Researcher: The target is 8-oxo-dGTP diphosphatase from Paenibacillus.

Target sequence: MLHLRKIHVALVWITDDAGNVLLVKNVKGDRTYWDLPGGAVEEGETFEQAAVREAREETGLHVVLTGLSSLREKIFSETGSHAVIVTFFAQITHGEMSCQGDPDQDIAELRWADMDTARRLMPALFEELRLSSAGDNYAYHGTV

Starting minibinder: GTFTVERVVEIAREAVRDLDVSDEVREEIDRQARLIGENVAGAPEDPRIENLLRRVFARRALGLAAQ

The predicted pose of the binder on its target:
């Protein structure tokens, strides 16, 4: 019997005054995909600390977290991983947009997207975040 | 000017001053304000950011008090 290794992930829903969301374009090998800023919670960090750090590293922006968007879970059976993914709403305090601060240099582009664009660029994630579901901030997305 | 850690702590204390919350909640808000203040420090002083911070700290204090 395999024990699942827990992976903790923090994501940030950063919006501007017009209601656009900040997206990052990941490049991993020959794959590219749009995602929210964020990443793994490191040793000694809370989810909140990871969210703020990842926003700074991937976007150059300092943010204040204003609330919980969602808590999501996924089981990756092939690797034996149980991911707990927390997404926060956030507002920018200062900084200048740049993807050059990412330690892994996996972020090729930053983009402000309206909701139609965000849904088209990240259709699965957009639906998983349950942004239109009042009062329902939790989702389990099964084994993947 | 720019926000300092001390200014963010002051904002937090003002935001929770008149709330019906315990000393333990006030102490936790102080701790959170120092951490948040380290990230906010250096931002140009701006009433929008100040009001955002006041709402965040008041909401957190009330959430802690409800537990």
């Amino acid at each position: 019997m395999l024990h699942l290794r827990k992976i903790h992930v923090a994501l940030v829903w950063i919006t501007d005054d017009a209601g656009n969301v900040l997206l990052v374009k990941n490049v991993k090998g020959d794959r590219t995909y749009w995602d929210l800023p964020g990443g793994a919670v490191e040793e000694g960090e809370t989810f909140e600390q990871a969210a703020v750090r990842e926003a700074r590293e991937e976007t150059g922006l300092h943010v204040v977290l204003t609330g919980l968007s969602s808590l999501r879970e996924k089981i990756f059976s092939e690797t034996g991983s149980h991911a707990v993914i927390v997404t926060f709403f956030a507002q920018i305090t200062h900084g200048e947009m740049s993807c050059q601060g990412d330690p892994d240099q996996d972020i090729a582009e930053l983009r402000w997207a309206d909701m139609d664009t965000a849904r088209r660029l990240m259709p699965a994630l957009f639906e998983e975040l349950r942004l239109s579901s009042a009062g329902d901030n939790y989702a389990y997305h099964g084994t993947v | 000017g720019t926000f300092t850690v001390e200014r963010v702590v002051e904002i937090a204390r003002e935001a929770v001053r008149d709330l019906d919350v315990s000393d333990e909640v006030r102490e936790e808000i102080d701790r959170q304000a120092r951490l948040i203040g380290e990230n906010v420090a250096g931002a140009p002083e701006d009433p929008r950011i100040e009001n955002l911070l006041r709402r965040v700290f008041a909401r957190r204090a009330l959430g802690l008090a409800a537990q």

Modeller: The structures and outcomes here all come from computation, so they are predictions that no measurement has verified.

Researcher: The first round makes L35E in the binder's second helix, E45I in the following loop and G63R in the third helix. How does predicted binding change?

Modeller: They boost it, and this variant becomes the incumbent. Binder Leu35 has no steady target contact, whereas Glu35 packs against target Gln49 and hydrogen-bonds to it. A carboxylate can accept a bond from glutamine's amide, as leucine cannot. Positions 45 and 63 make no lasting contact before or after. Glu35 is a plausible cause, but all three change together.

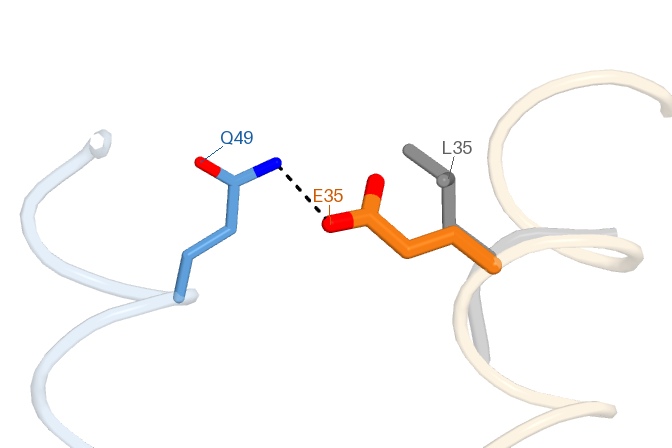
L35E beside target Gln49, with the old side chain gray, the new one orange and target residues blue. Only one of the repeated predictions is pictured each time, with dashes for its possible hydrogen bonds; the text follows the consensus of the predictions, so the two can differ.

Researcher: Does V56I, in the third helix, make this a weaker binder?

Modeller: Yes, it is predicted to be much weaker. Binder Val56 rests against target Val64, and with isoleucine there is no reliable placement of the binder. The substitution adds only a methylene group and stays hydrophobic, so I infer that space here is tight.

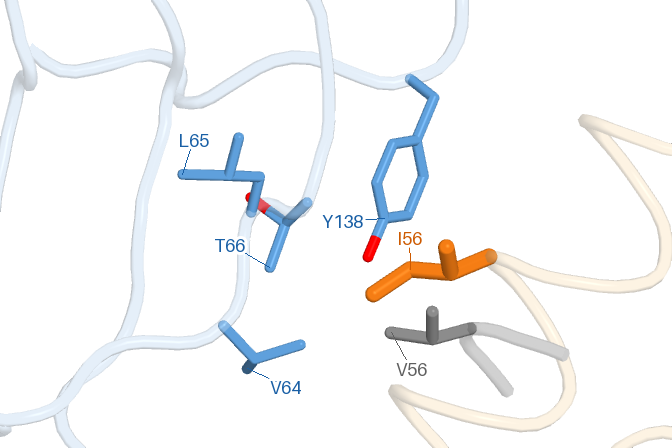
V56I with target Val64, Leu65, Thr66 and Tyr138.

Researcher: Categorise E35A, L52A and V56I together: affinity-enhancing, reducing or neutral?

Modeller: Strongly affinity-reducing in the prediction, with no dependable pose. Alanine cannot keep binder Glu35's hydrogen bond to target Gln49, and it shortens third-helix Leu52, which lies against target Val64 and Gln91. But V56I is damaging alone, so the cost of either alanine is unknown.

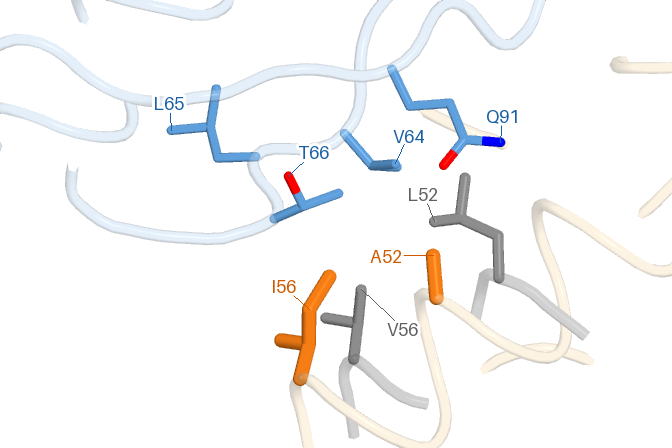
L52A and V56I with target Val64, Leu65, Thr66 and Gln91.

Researcher: For A41K in the loop, with R55T and R59S in the third helix, which way does binding move?

Modeller: Upward: predicted binding improves, and all three enter the incumbent. Binder residue 41 only grazes target His94, as alanine or lysine. Positions 55 and 59 have no steady contact on either side of the change, although Arg59 bonds to the backbone of target Thr66 in the starting design. The contacts do not explain this gain.

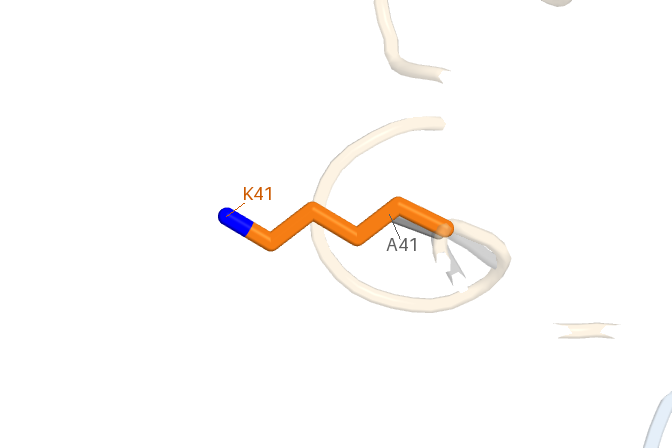
A41K, with no target residue near enough to draw.

Researcher: Is complex formation favoured or disfavoured by E35L, N39D and A43D?

Modeller: Heavily disfavoured, by the prediction, and the binder's position becomes uncertain. Its Asn39, in the second helix, packs on target Val52 and hydrogen-bonds to His62 and the backbone of Val63. Aspartate has a similar shape but lacks the amide's hydrogen-bond donor. Meanwhile Leu35 gives up the bond to target Gln49, and Asp43 puts a charge where a small loop alanine meets target His94. Any of these could contribute.

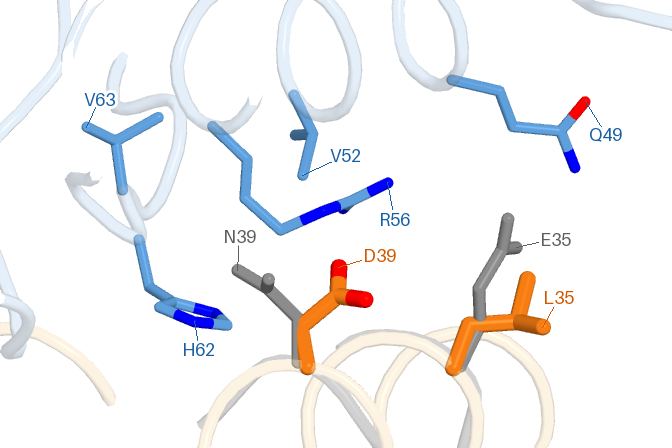
N39D and E35L, laid onto the earlier pose, with target Gln49, Val52, Arg56, His62 and Val63.

Researcher: With N39H, L52N and V56H, does the variant bind less or more avidly than the incumbent?

Modeller: Far less avidly, it is predicted, with no trustworthy pose. A histidine ring may not fit the hydrogen-bond geometry of binder Asn39. The other substitutions put polar groups in place of binder Leu52, which touches target Gln91, and Val56, which touches target Val64 and Thr66. Burying polar groups without partners is generally costly, though these effects cannot be separated.

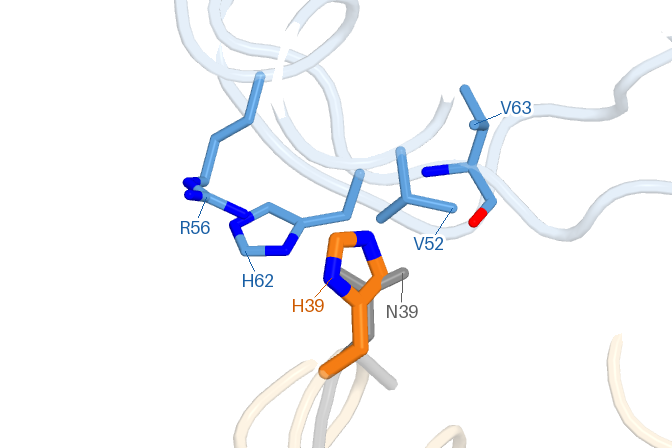
N39H, laid onto the earlier pose, with target Val52, Arg56, His62 and Val63.

Researcher: What do N39D, I45K and I49L do to binding?

Modeller: They erode predicted binding sharply, although a pose remains. Binder Asp39 forms a salt bridge with target Arg56 and still bonds to and packs on His62. It loses the Val52 packing, the backbone bond with His62 and the bond to Val63's backbone. Binder residue 49, in the third helix, stays against target Thr93, and residue 45 still has no steady contact.

Elsewhere, binder Val40 reaches target Thr93 and binder Arg60 bonds to the backbone of target Leu65, while binder Val56 leaves target Thr66. The new contacts may not repay the loss of asparagine's network, though N39D is not tested alone.

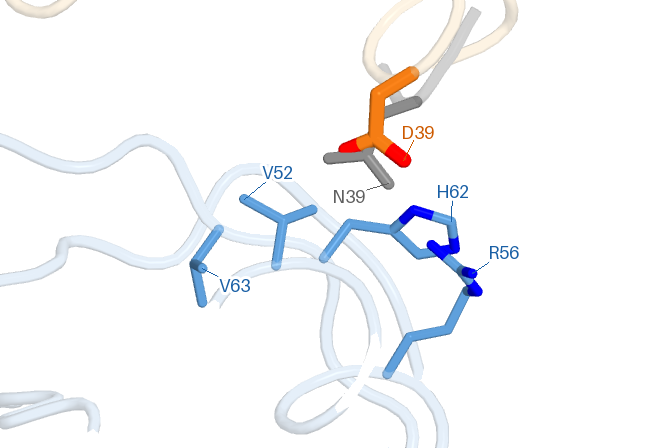
N39D with target Val52, Arg56, His62 and Val63.

Researcher: Is the binder weaker with D18E, in the loop after its first helix?

Modeller: No, predicted binding is essentially unchanged, and the incumbent keeps Asp18. Neither side chain has a steady target contact. Glutamate preserves the charge and adds a little length, which this spot seems to tolerate.

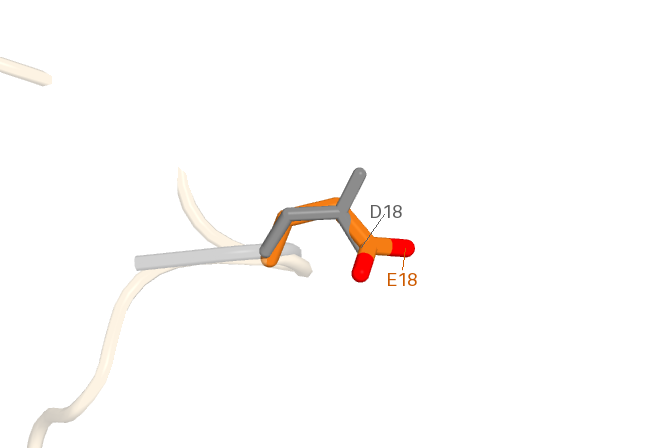
D18E, with no target residue in drawing range.

Researcher: How would you categorise V16L, in the first helix?

Modeller: Severely affinity-reducing, as modelled, and the binder no longer has a well-defined pose. Its Val16 makes no steady target contact, so the interface offers no explanation. The larger leucine might disturb packing between the binder's own helices, but that is an inference.

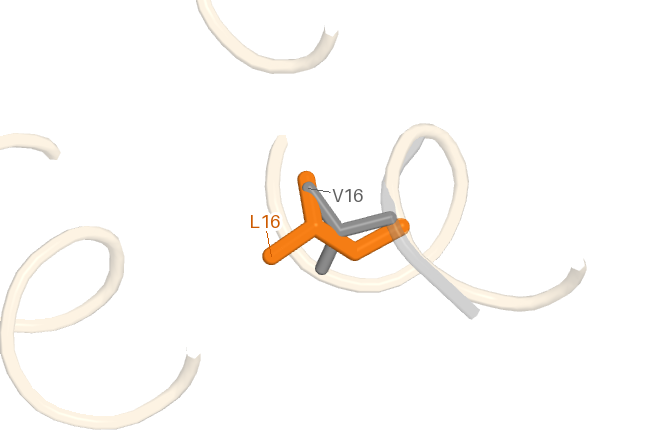
V16L, laid onto the earlier pose, with no target residue close enough to show.

Researcher: In which direction does D46T, in the loop before the third helix, shift binding?

Modeller: Upward in the prediction, so Thr46 joins the incumbent. Neither aspartate nor threonine holds a contact with the target, but nearby binder Ala43 regains its starting contact with target Thr93. Replacing the charge with a neutral, branched side chain may let the loop settle closer. This substitution stands alone, so the gain belongs to it, even if the mechanism is uncertain.

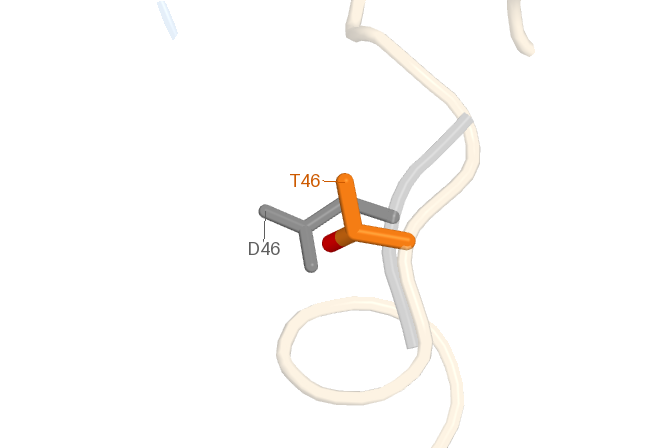
D46T, with no target residue near enough to appear.

Researcher: Does E50K, in the third helix, favour or disfavour complex formation?

Modeller: Neither; predicted formation is about the same, and Glu50 stays. This binder position has no steady target contact with either residue. Tolerance of a charge reversal suggests that it faces solvent.

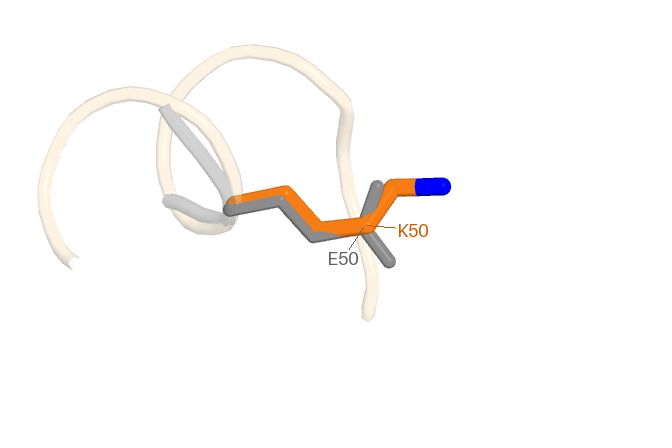
E50K, with no target residue close enough to draw.

Researcher: Does a variant with N39G, A43P and L52F bind less or more avidly than the incumbent?

Modeller: The expectation is much less avidly, with no convincing pose. Glycine removes the binder's Asn39 side chain, which engages the target around His62. Proline constrains the loop where binder Ala43 meets target Thr93 and His94. Phenylalanine brings a bulky ring to binder Leu52's place against target Gln91. Each is a plausible liability.

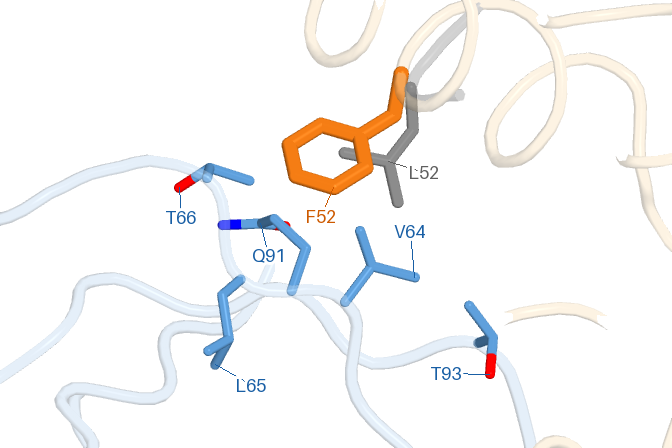
L52F, laid onto the earlier pose, with target Val64, Leu65, Thr66, Gln91 and Thr93.

Researcher: Briefly, how do E35T, R48F and R63N change binding?

Modeller: They greatly erode predicted binding, leaving the pose unresolved. Binder Arg48, in the third helix, hydrogen-bonds to the backbone of target Ile92, which a phenyl ring cannot do. Threonine may be too short to reach target Gln49 as binder Glu35 does. Binder Arg63 only brushes target Gly67, so it has less contact to lose, but no substitution is isolated.

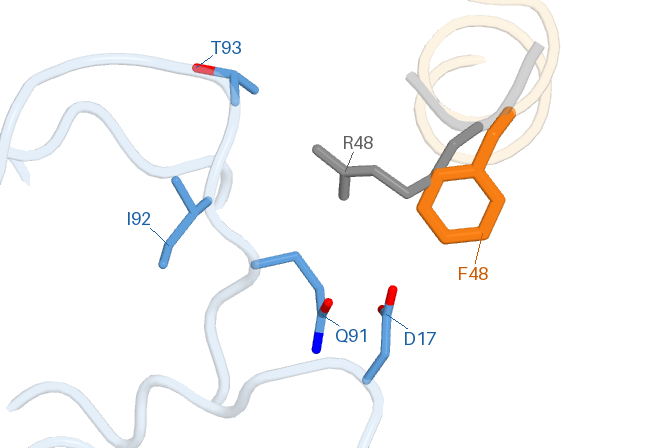
R48F, laid onto the earlier pose, with target Asp17, Gln91, Ile92 and Thr93.

Researcher: Do A43G, I49V and R60Q make a weaker binder?

Modeller: Yes, far weaker in the prediction, and it cannot be placed with confidence. Glycine and valine trim binder Ala43 and Ile49, which both rest on target Thr93, with Ala43 also touching His94. Binder Arg60, in the third helix, forms a salt bridge with target Glu48 that neutral glutamine cannot keep. Lost packing, lost charge or both could be responsible.

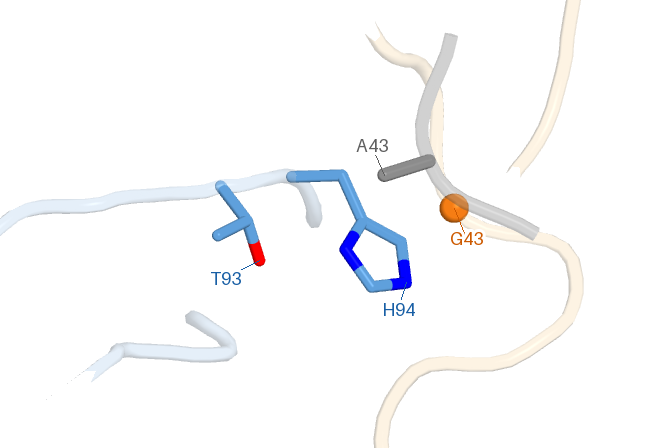
A43G, laid onto the earlier pose, with target Thr93 and His94.

Researcher: Into which category do N39G, A43D and R60W fall?

Modeller: Predicted to be strongly affinity-reducing, with no settled pose. The binder gives up Asn39's side-chain hydrogen bonds, gains a charge beside target Thr93 and His94, and swaps the partner of target Glu48 for an uncharged aromatic. With three contact sites altered, the loss cannot be apportioned.

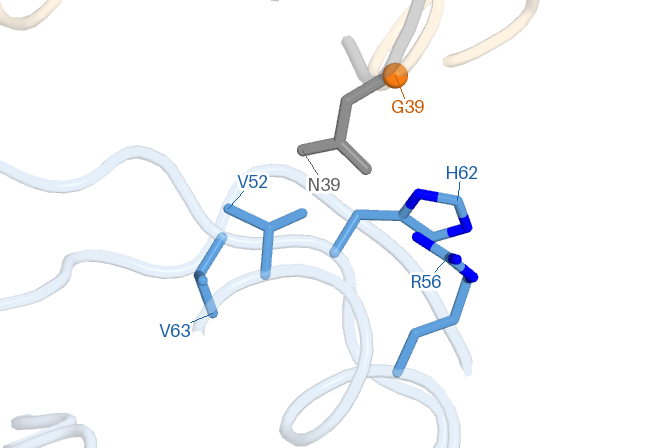
N39G, laid onto the earlier pose, with target Val52, Arg56, His62 and Val63.

Researcher: Which way does binding go with R60T?

Modeller: Downward: predicted binding deteriorates greatly, and no reliable pose emerges. Threonine has neither the reach nor the charge of binder Arg60 for pairing with target Glu48. This lone substitution suggests that the salt bridge is an anchor, which also fits the rounds with glutamine and tryptophan there.

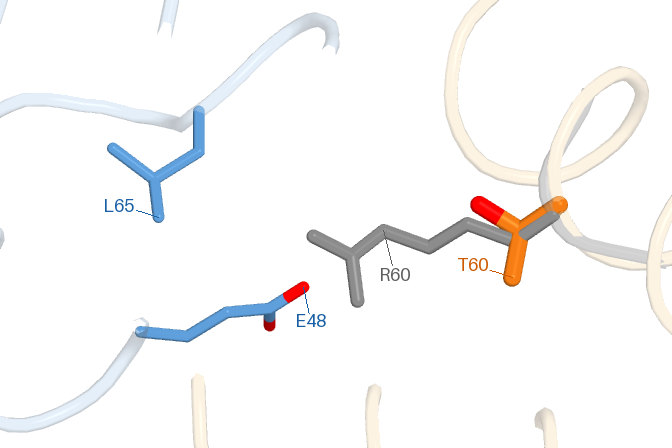
R60T, laid onto the earlier pose, with target Glu48 and Leu65.

Researcher: Is the complex favoured or disfavoured by I49L, L52Y and R60S?

Modeller: Greatly disfavoured in the prediction, with the binder's placement again unclear. Serine cannot maintain the salt bridge to target Glu48, which may be explanation enough. Tyrosine at binder position 52 might also crowd target Gln91. Leucine at binder position 49 keeps its contact with target Thr93 in an earlier round, so its role is unclear.

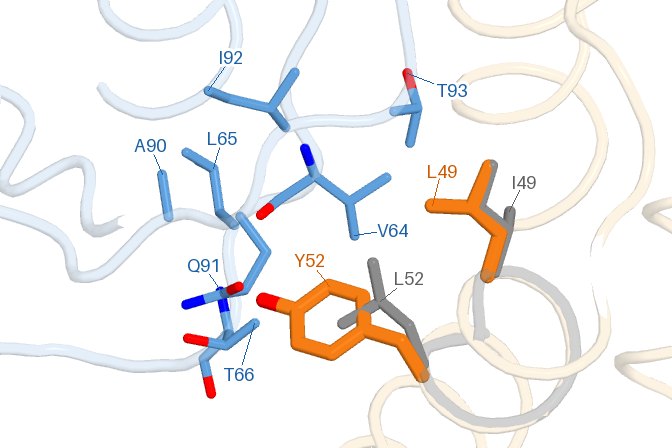
L52Y and I49L, laid onto the earlier pose, with target Val64, Thr66, Gln91 and Thr93 among the residues drawn.

Researcher: Which design is best overall?

Modeller: The incumbent carrying L35E, A41K, E45I, D46T, R55T, R59S and G63R. It is predicted to bind far better than the starting design, with a confidently modelled interface.

Final sequence: GTFTVERVVEIAREAVRDLDVSDEVREEIDRQAREIGENVKGAPITPRIENLLRTVFASRALRLAAQ

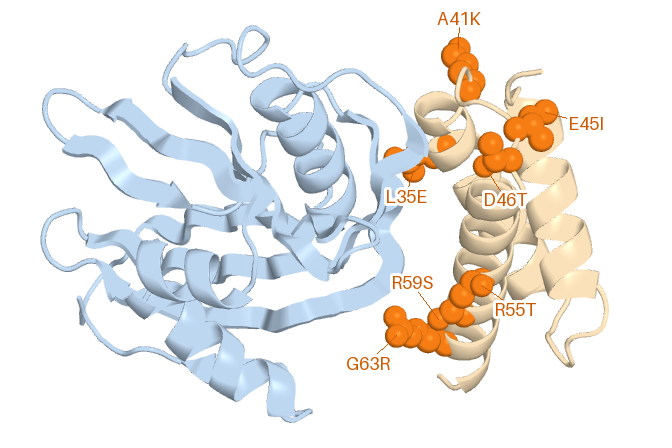
The whole final complex, with the target pale blue, the binder pale orange and side chains that differ from the start as orange spheres.

Researcher: What does this target want from a binder?

Modeller: The predictions favour hydrophobic packing surrounded by polar anchors. The clearest evidence is for a long, positive arginine at binder position 60, facing target Glu48, and a compact valine at 56, against target Val64 and Thr66.

The other preferences rest on contacts and combined substitutions. On the binder's second helix, Asn39 offers a neutral amide to the target around His62 and Val63, and Glu35 accepts a hydrogen bond from target Gln49. In the loop, small Ala43 fits against target Thr93 and His94, while Lys41 makes a backbone hydrogen bond with that histidine. On the third helix, Arg48 bonds to the backbone of target Ile92, and aliphatic Ile49 and Leu52 cover target Thr93 and Gln91.

Away from direct contact, the predictions favour threonine over aspartate at binder position 46 and tolerate the substitutions tried at 18 and 50. They argue against enlarging binder Val56 or Val16, removing Arg60's charge and, less directly, replacing Asn39, even when the replacement gains a salt bridge.